The binder covers a mixed surface on its target, a cupin type-2 domain-containing protein: an exposed strand near the C-terminus, an aromatic patch beside it, and a rim of charged side chains. The binder itself is a mostly helical, 74-residue minibinder that lays one short strand along that of the target.

Target sequence: MGEHSQAVITTAEERPLEEWNDPSRGRISWHTLFSSDRTPTDSMTAGVAEIAPGSGALQPHRHEQPEIYFILEGTGILTVDGRETAVTTGTAVFIPSNAEHGIRNDSNANVKLLYVFPTGSFEDVVYRFGED

Starting binder sequence: MSLREKLEEVGEEMYEPAKSGRIIMVSKEAEKLGLDDKAIIAFNRFLKKYIKEGELSKKEVIEKAVEDTVKELD

Predicted structure:
């Protein structure tokens, strides 16, 4: 074999389910696809998040890393720096460094999205849910 | 507040996430303290180190992680 990393192929269903259910941070679950603390990968972190119908949400927050969302399923309300936009299947979002953002699901169907960070591990990302 | 005092303040809330390997999160209260990402990441790393070693109580883990973080960043 060569001296570089091997390709890693996985599915969300193969990965452990992780979740937050905390009024201040939101009600959201996800499967981590790639993060160097959990998979033999580097440079990028990615996963699939699910936001349940009704009151599911990821509350507004910020982090130093820019982020990409790609909506896989459903329709959600994305907020970036206070501006709301409806996002649906096939929508791609670039979230700049430290932009405050969140997403909620006011619909009666699930919302799924791919998220990607340009850093190797979730342990590099500090989520900040602060307001004065 | 000094870096030490800030880390002592957040140690309780950061212990369980570090133990479980969860995402690093800063509460609204901790955000007001003004800890930067470098400090939080280092502190999380030291928390995980001492938790993995399995030799210390929760209180001792937090105390040692605070000490090491302050030493690394000073």
């Amino acid at each position: 074999m060569g001296e570089h990393s091997q390709a890693v192929i996985t599915t969300a269903e193969e990965r452990p389910l992780e979740e937050w259910n905390d009024p201040s941070r939101g009600r959201i679950s996800w499967h981590t696809l790639f993060s160097s603390d959990r998979t033999p990968t580097d440079s990028m972190t990615a996963g699939v998040a699910e936001i349940a119908p009704g009151s599911g949400a990821l509350q507004p927050h910020r982090h130093e890393q820019p982020e990409i969302y790609f909506i896989l399923e459903g329709t959600g309300i994305l907020t970036v720096d206070g501006r709301e936009t409806a996002v649906t299947t096939g929508t791609a979002v670039f979230i700049p460094s430290n932009a405050e953002h969140g997403i909620r699901n006011d619909s009666n169907a699930n919302v799924k999205l791919l998220y990607v960070f340009p850093t190797g591990s979730f342990e590099d990302v500090v989520y900040r849910f602060g307001e004065d | 507040m000094s870096l030490r005092e800030k880390l002592e303040e957040v140690g309780e809330e950061m212990y369980e996430p570090a133990k479980s390997g969860r995402i690093i999160m800063v509460s609204k209260e901790a955000e007001k303290l003004g800890l930067d990402d470098k400090a939080i990441i280092a502190f999380n790393r030291f928390l995980k180190k001492y938790i993995k070693e399995g030799e210390l109580s929760k209180k001792e883990v937090i105390e040692k992680a605070v000490e090491d973080t302050v030493k690394e960043l000073d």

All structures and binding outcomes here come from a prediction model, and none is measured. Each design makes one or more swaps in the parent sequence, meaning the best binder so far. Swaps are always in the binder.

## Design 1: D36Y+K48N

Against this target, D36Y+K48N is predicted to be a far worse binder than the parent sequence. In the parent, binder K48 on helix 3 forms a salt bridge with target E123, while loop residue D36 only grazes target R128. The variant cannot be placed reliably. Losing the charge pair may contribute, but the two swaps are not separated.

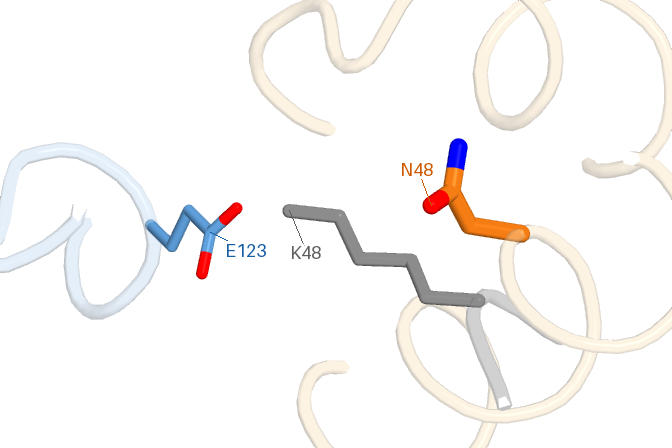
K48N near target E123, with the old side chain in gray, the new one in orange and target residues in blue. Only one of the repeated predictions is pictured each time, with dashes for its possible hydrogen bonds; the text counts only contacts that most of the models share.

## Design 2: K28L

The K28L variant is modelled to engage the target less strongly than the parent sequence does. Binder K28, on helix 2, rests against target E131 and pairs with its charge. Leucine has no polar group to offer this exposed site, which may explain why no dependable pose emerges.

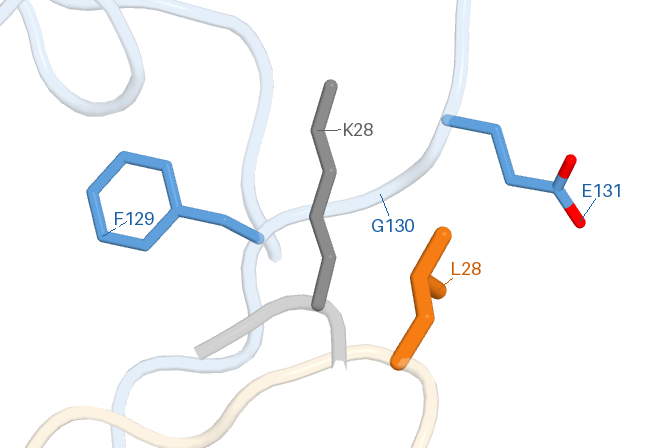
K28L beside target F129, G130 and E131.

## Design 3: I23F+L35F

With I23F+L35F, predicted binding goes down. Binder I23 sits in a loop among target W20, W30, F122 and Y127, and the backbone of binder L35 hydrogen-bonds to target R128. A phenyl ring might crowd the aromatic patch, but the variant's placement is uncertain and either swap could be responsible.

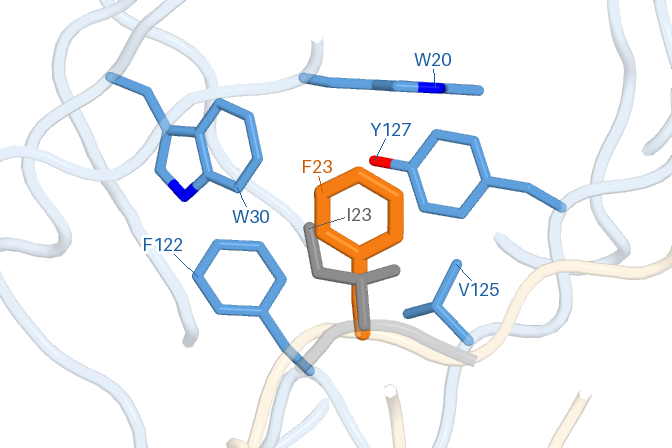
I23F among target W20, W30, F122 and Y127.

## Design 4: D37E+I41K

D37E+I41K is expected to be a far worse binder than the parent sequence. Both positions lie on helix 3, where binder D37 touches target V126 and bridges to R128, and binder I41 leans on target D124 and V126. The swaps lengthen the acid and put a charge into a largely nonpolar contact. Either could explain the lack of a convincing complex.

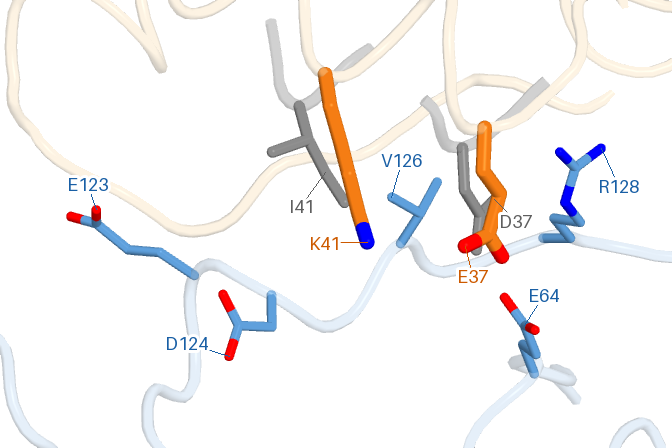
D37E and I41K with target E64, D124, V126 and R128.

## Design 5: K28Y

The K28Y variant is predicted to engage the target more strongly than the parent sequence does. The lysine's salt bridge to target E131 is gone, but the tyrosine lies against target R62, R128, F129 and G130 and hydrogen-bonds to E100. Binder Y28 and V26 both gain backbone hydrogen bonds with target F129, while binder E31 loses its bridge to target R128.

Unlike leucine, tyrosine offers a flat face and a polar tip, which plausibly anchor the longer strand pairing. K28Y is carried forward.

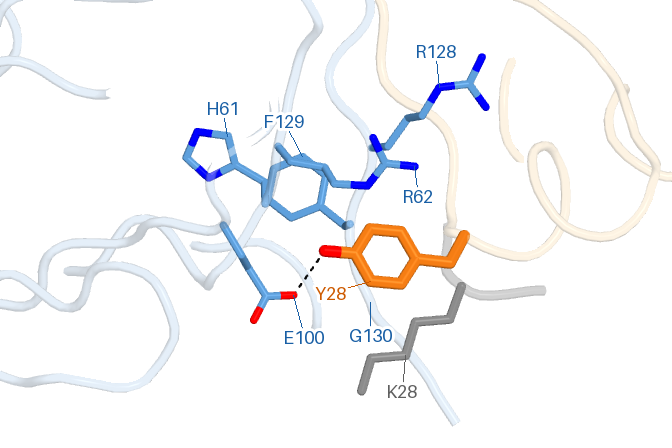
K28Y with target R62, E100, R128 and F129, the old binder laid onto the new pose.

## Design 6: L35M+D36G+D37A

With L35M+D36G+D37A, computed binding falls sharply. In the parent sequence, this stretch leading into helix 3 meets target R128 through the backbone of L35 and the carboxylate of D37. Alanine cannot keep that salt bridge, and glycine may loosen the loop, though there is no trustworthy pose to check either idea.

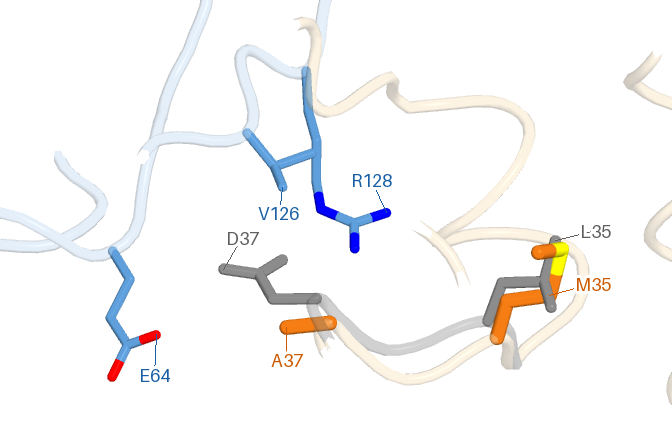
D37A and L35M near target E64, V126 and R128, the variant laid onto the earlier pose.

## Design 7: E31Q

E31Q is modelled as a worse binder of the target than the parent sequence. Binder E31, on helix 2, forms a salt bridge with target R62. The neutral glutamine instead contacts target R128 and hydrogen-bonds to the backbone of F129. Binder Y28 also loses its contacts with target R62 and E100, and binder V26 its packing against target R128. This suggests that a negative charge here helps organize the tyrosine's site.

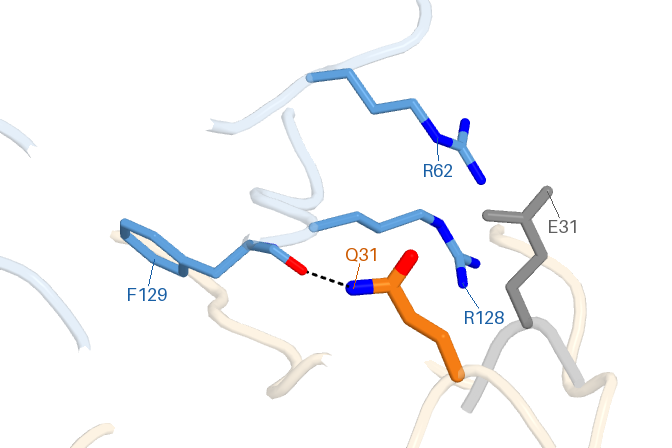
E31Q with target R62, R128 and F129.

## Design 8: I24L+V26N+S27Q

The I24L+V26N+S27Q variant is expected to engage the target far less strongly than the parent sequence does. Binder I24 contacts target E123 and V126 and pairs its backbone with Y127. Binder V26 pairs with target Y127 and F129, whereas its strand neighbor S27 hardly reaches the target. No reliable pose remains. Replacing two beta-branched residues may weaken the pairing, since asparagine in particular is a poor strand former.

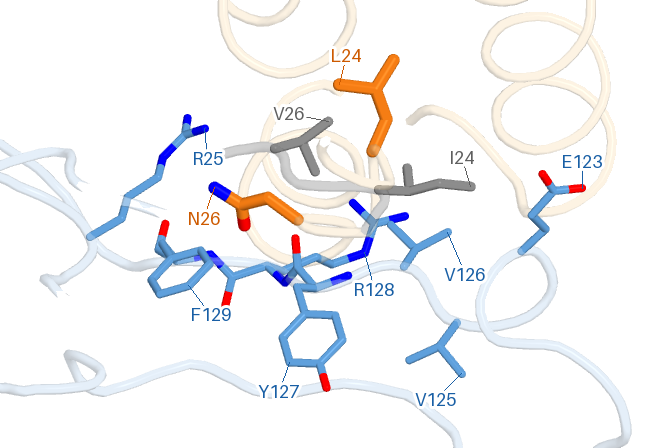
V26N and I24L along target V126, Y127, R128 and F129, the variant laid onto the earlier pose.

## Design 9: M25Q+D36Y+K48Y

Predicted binding drops steeply with M25Q+D36Y+K48Y. From the binder's strand, M25 lies against target W20, R25 and F129, a mostly aromatic site that may not suit a polar amide. The design also removes the lysine that pairs with target E123 and enlarges the peripheral D36. With no well-defined complex, the loss cannot be assigned to one swap.

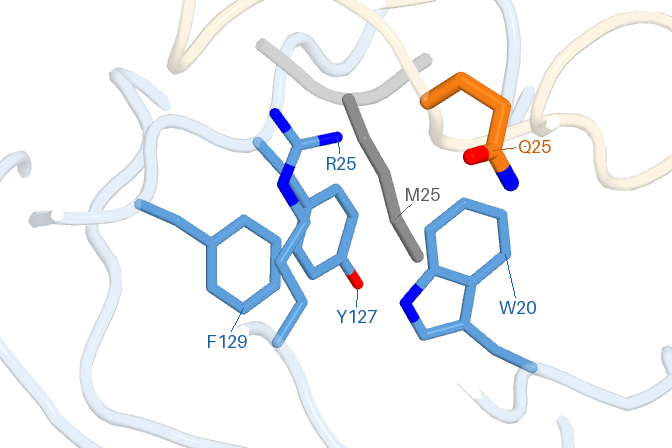
M25Q near target W20, R25 and F129, the variant laid onto the earlier pose.

## Design 10: R22Q

R22Q is predicted to be about as good a binder as the parent sequence. Binder R22, in the loop before the strand, has no lasting target contact in this parent. Glutamine hydrogen-bonds to the backbone of target E19, and the backbone of binder G21 reaches target R38, but binder Y28 loses touch with target R62. These changes may offset each other, and the swap is not kept.

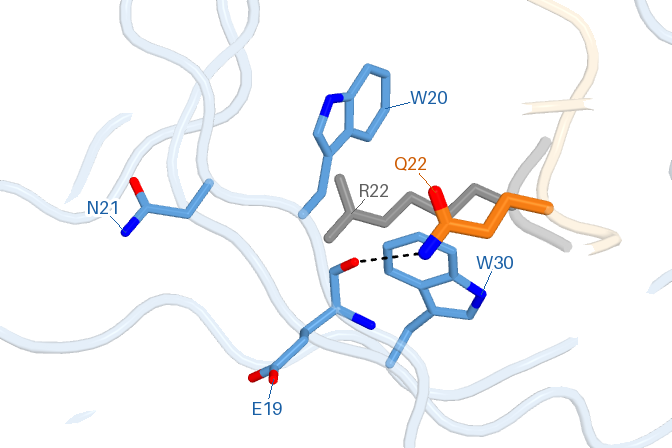
R22Q with target E19, W20, N21 and W30.

## Design 11: E13Y+I24E+D37Y

In the model, E13Y+I24E+D37Y engages the target far less strongly than the parent sequence does. The swaps remove the acids that pair with target R25 (binder E13, on helix 1) and target R128 (binder D37). They also put an acid where binder I24 meets target E123, inviting repulsion. Any of these could account for the uncertain placement.

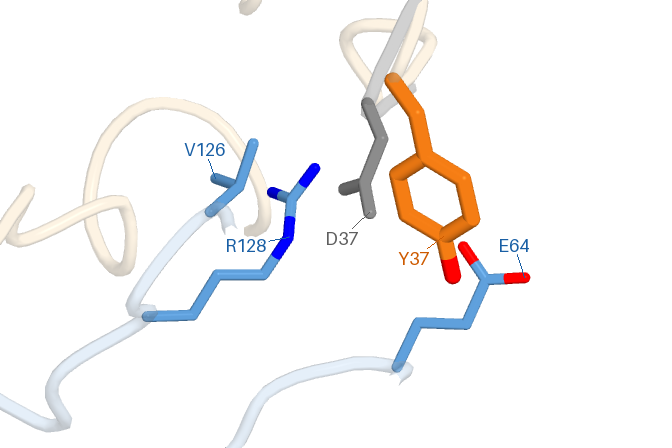
D37Y near target E64, V126 and R128, the variant laid onto the earlier pose.

## Design 12: D37E

With D37E alone, computed binding goes far down. Binder D37 fits against target V126, between the attractive R128 and the like-charged E64. Glutamate keeps the charge, yet yields no credible pose. Its extra methylene may carry the carboxylate past the arginine or toward the acid, so even a conservative swap can be costly.

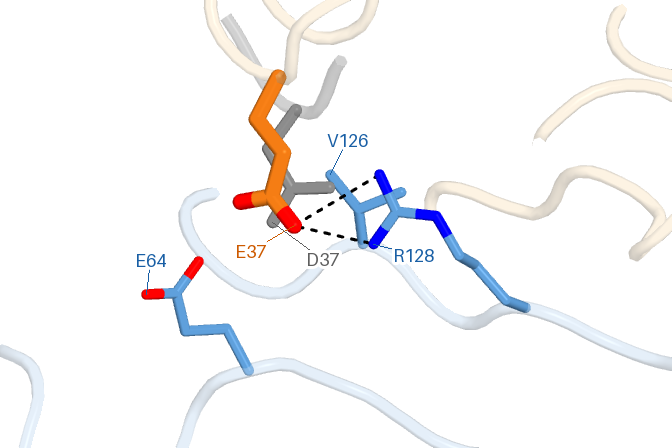
D37E with target E64, V126 and R128.

## Design 13: R22P+I23L+Y28K

R22P+I23L+Y28K is computed to be a worse binder than the parent sequence. Binder P22 picks up target R38, and L23 keeps the isoleucine's contacts with target W30, F122 and Y127. Binder K28 retains the backbone bond to target F129 and bridges to D132, but lacks the tyrosine's broad packing and its bond to target E100. Binder K48 also parts from target E123. Design 5 makes the lost tyrosine a likely contributor.

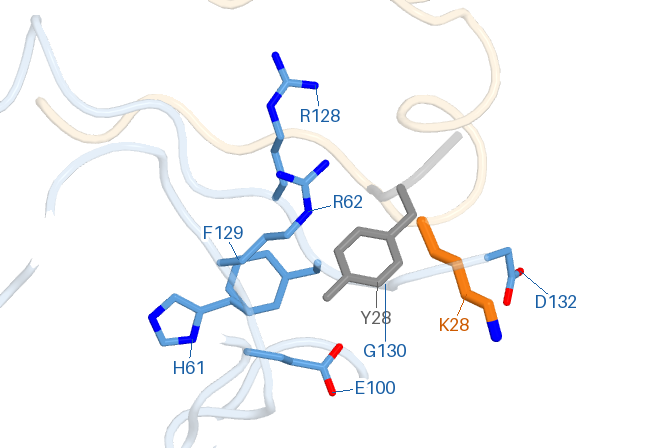
Y28K with target R62, E100, F129, G130 and D132.

## Design 14: R22P+Y28D+I41K

The R22P+Y28D+I41K variant is predicted to engage the target far less strongly than the parent sequence does. Besides stiffening the loop, it replaces the binder's tyrosine with a short acid near target E100 and puts a charge where binder I41 meets target V126. The last two look chemically unfavorable, but no settled pose shows which swap matters most.

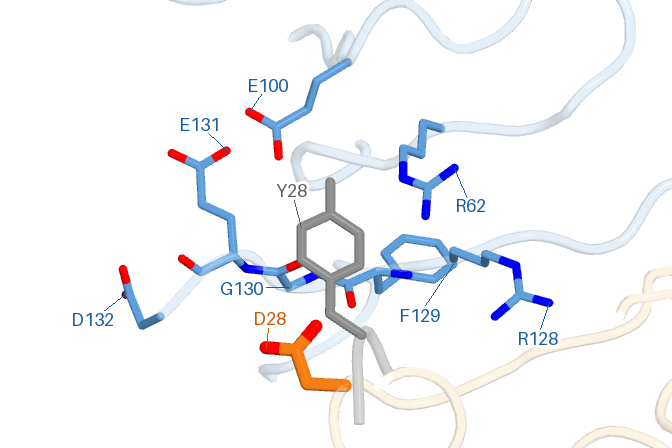
Y28D with target R62, E100, R128 and F129.

## Design 15: G11A+M25A

With G11A+M25A, predicted binding goes up. Binder position 11, on helix 1, makes no persistent target contact before or after. On the strand, A25 still touches target W20 and F129 but gives up the methionine's contact with target R25.

The contacts do not explain the gain. Alanine may steady the helix, or a small nonpolar side chain may let the strand sit more comfortably. Both swaps are carried forward.

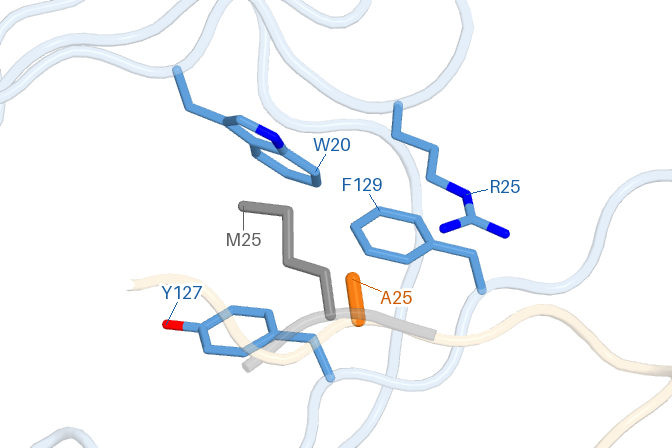
M25A with target W20, R25, Y127 and F129.

## Design 16: R22P

R22P alone is expected to be a far worse binder than the parent sequence. In the current parent, binder R22 is well engaged: it bridges to target E18 and target D37, hydrogen-bonds to target T32, and lies against target R38 despite their like charges. Proline keeps only the R38 contact, and binder E13 loses its bridge to target R25. The lost polar contacts probably go uncompensated.

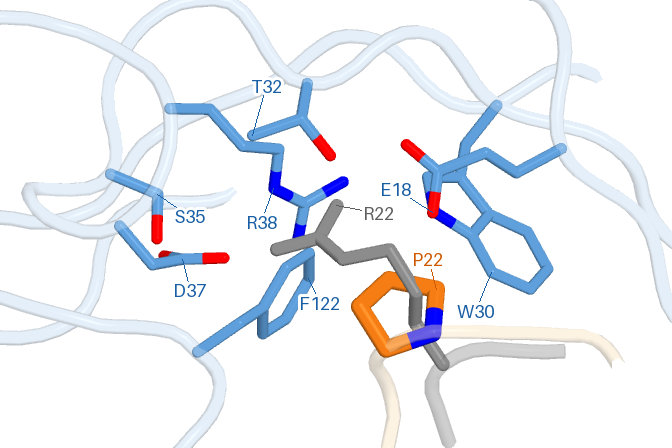
R22P with target E18, T32, D37 and R38.

## Design 17: G21T+R22P+E31D

The G21T+R22P+E31D variant is modelled to engage the target more strongly than the parent sequence does. The arginine's polar contacts disappear again, but binder P22 now rests on target W30, and T21 meets target W20, where glycine had no stable contact. On helix 2, binder D31 keeps the salt bridge to target R62 and adds packing and a bridge with R128.

Aromatic packing and a better placed acid may together outweigh the lost arginine, though no single swap can take the credit. All three are kept.

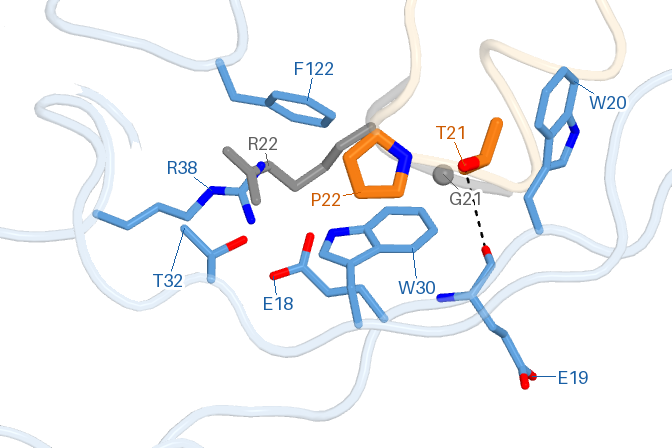
R22P and G21T with target E18, W20, W30 and R38.

## What the target asks of a binder

Design 17 is the best overall, carrying G11A+G21T+R22P+M25A+K28Y+E31D. It is predicted to bind far better than the start, with a confidently modelled interface.

Final binder sequence: MSLREKLEEVAEEMYEPAKSTPIIAVSYEADKLGLDDKAIIAFNRFLKKYIKEGELSKKEVIEKAVEDTVKELD

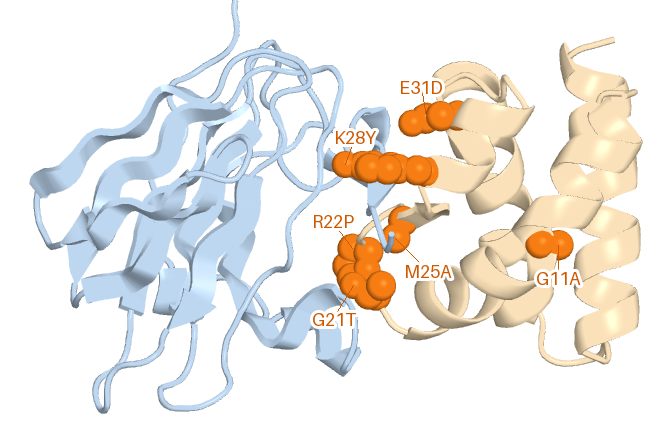
The whole final complex, with the target in pale blue, the binder in pale orange and side chains that differ from the start as orange spheres.

The predictions favor a binder whose backbone at I24, V26 and Y28 pairs with target Y127 and F129. Tyrosine at 28 is the clearest single gain, combining ring packing with a hydrogen bond to target E100. Compact side chains cover the aromatic patch: I23, together with T21, P22 and A25, whose benefits appear only in combinations. Binder I40 and I41 supply nonpolar cover for target V126.

Around the rim, the predictions favor an acid at binder position 31 and aspartate specifically at 37, facing target R62 and R128, while binder E13 pairs with target R25. They disfavor neutralizing position 31, lengthening 37, leucine at 28, and proline at 22 as a lone swap. Polar or charged replacements at 24 to 26 or at 41 also look risky, although that evidence comes only from grouped swaps.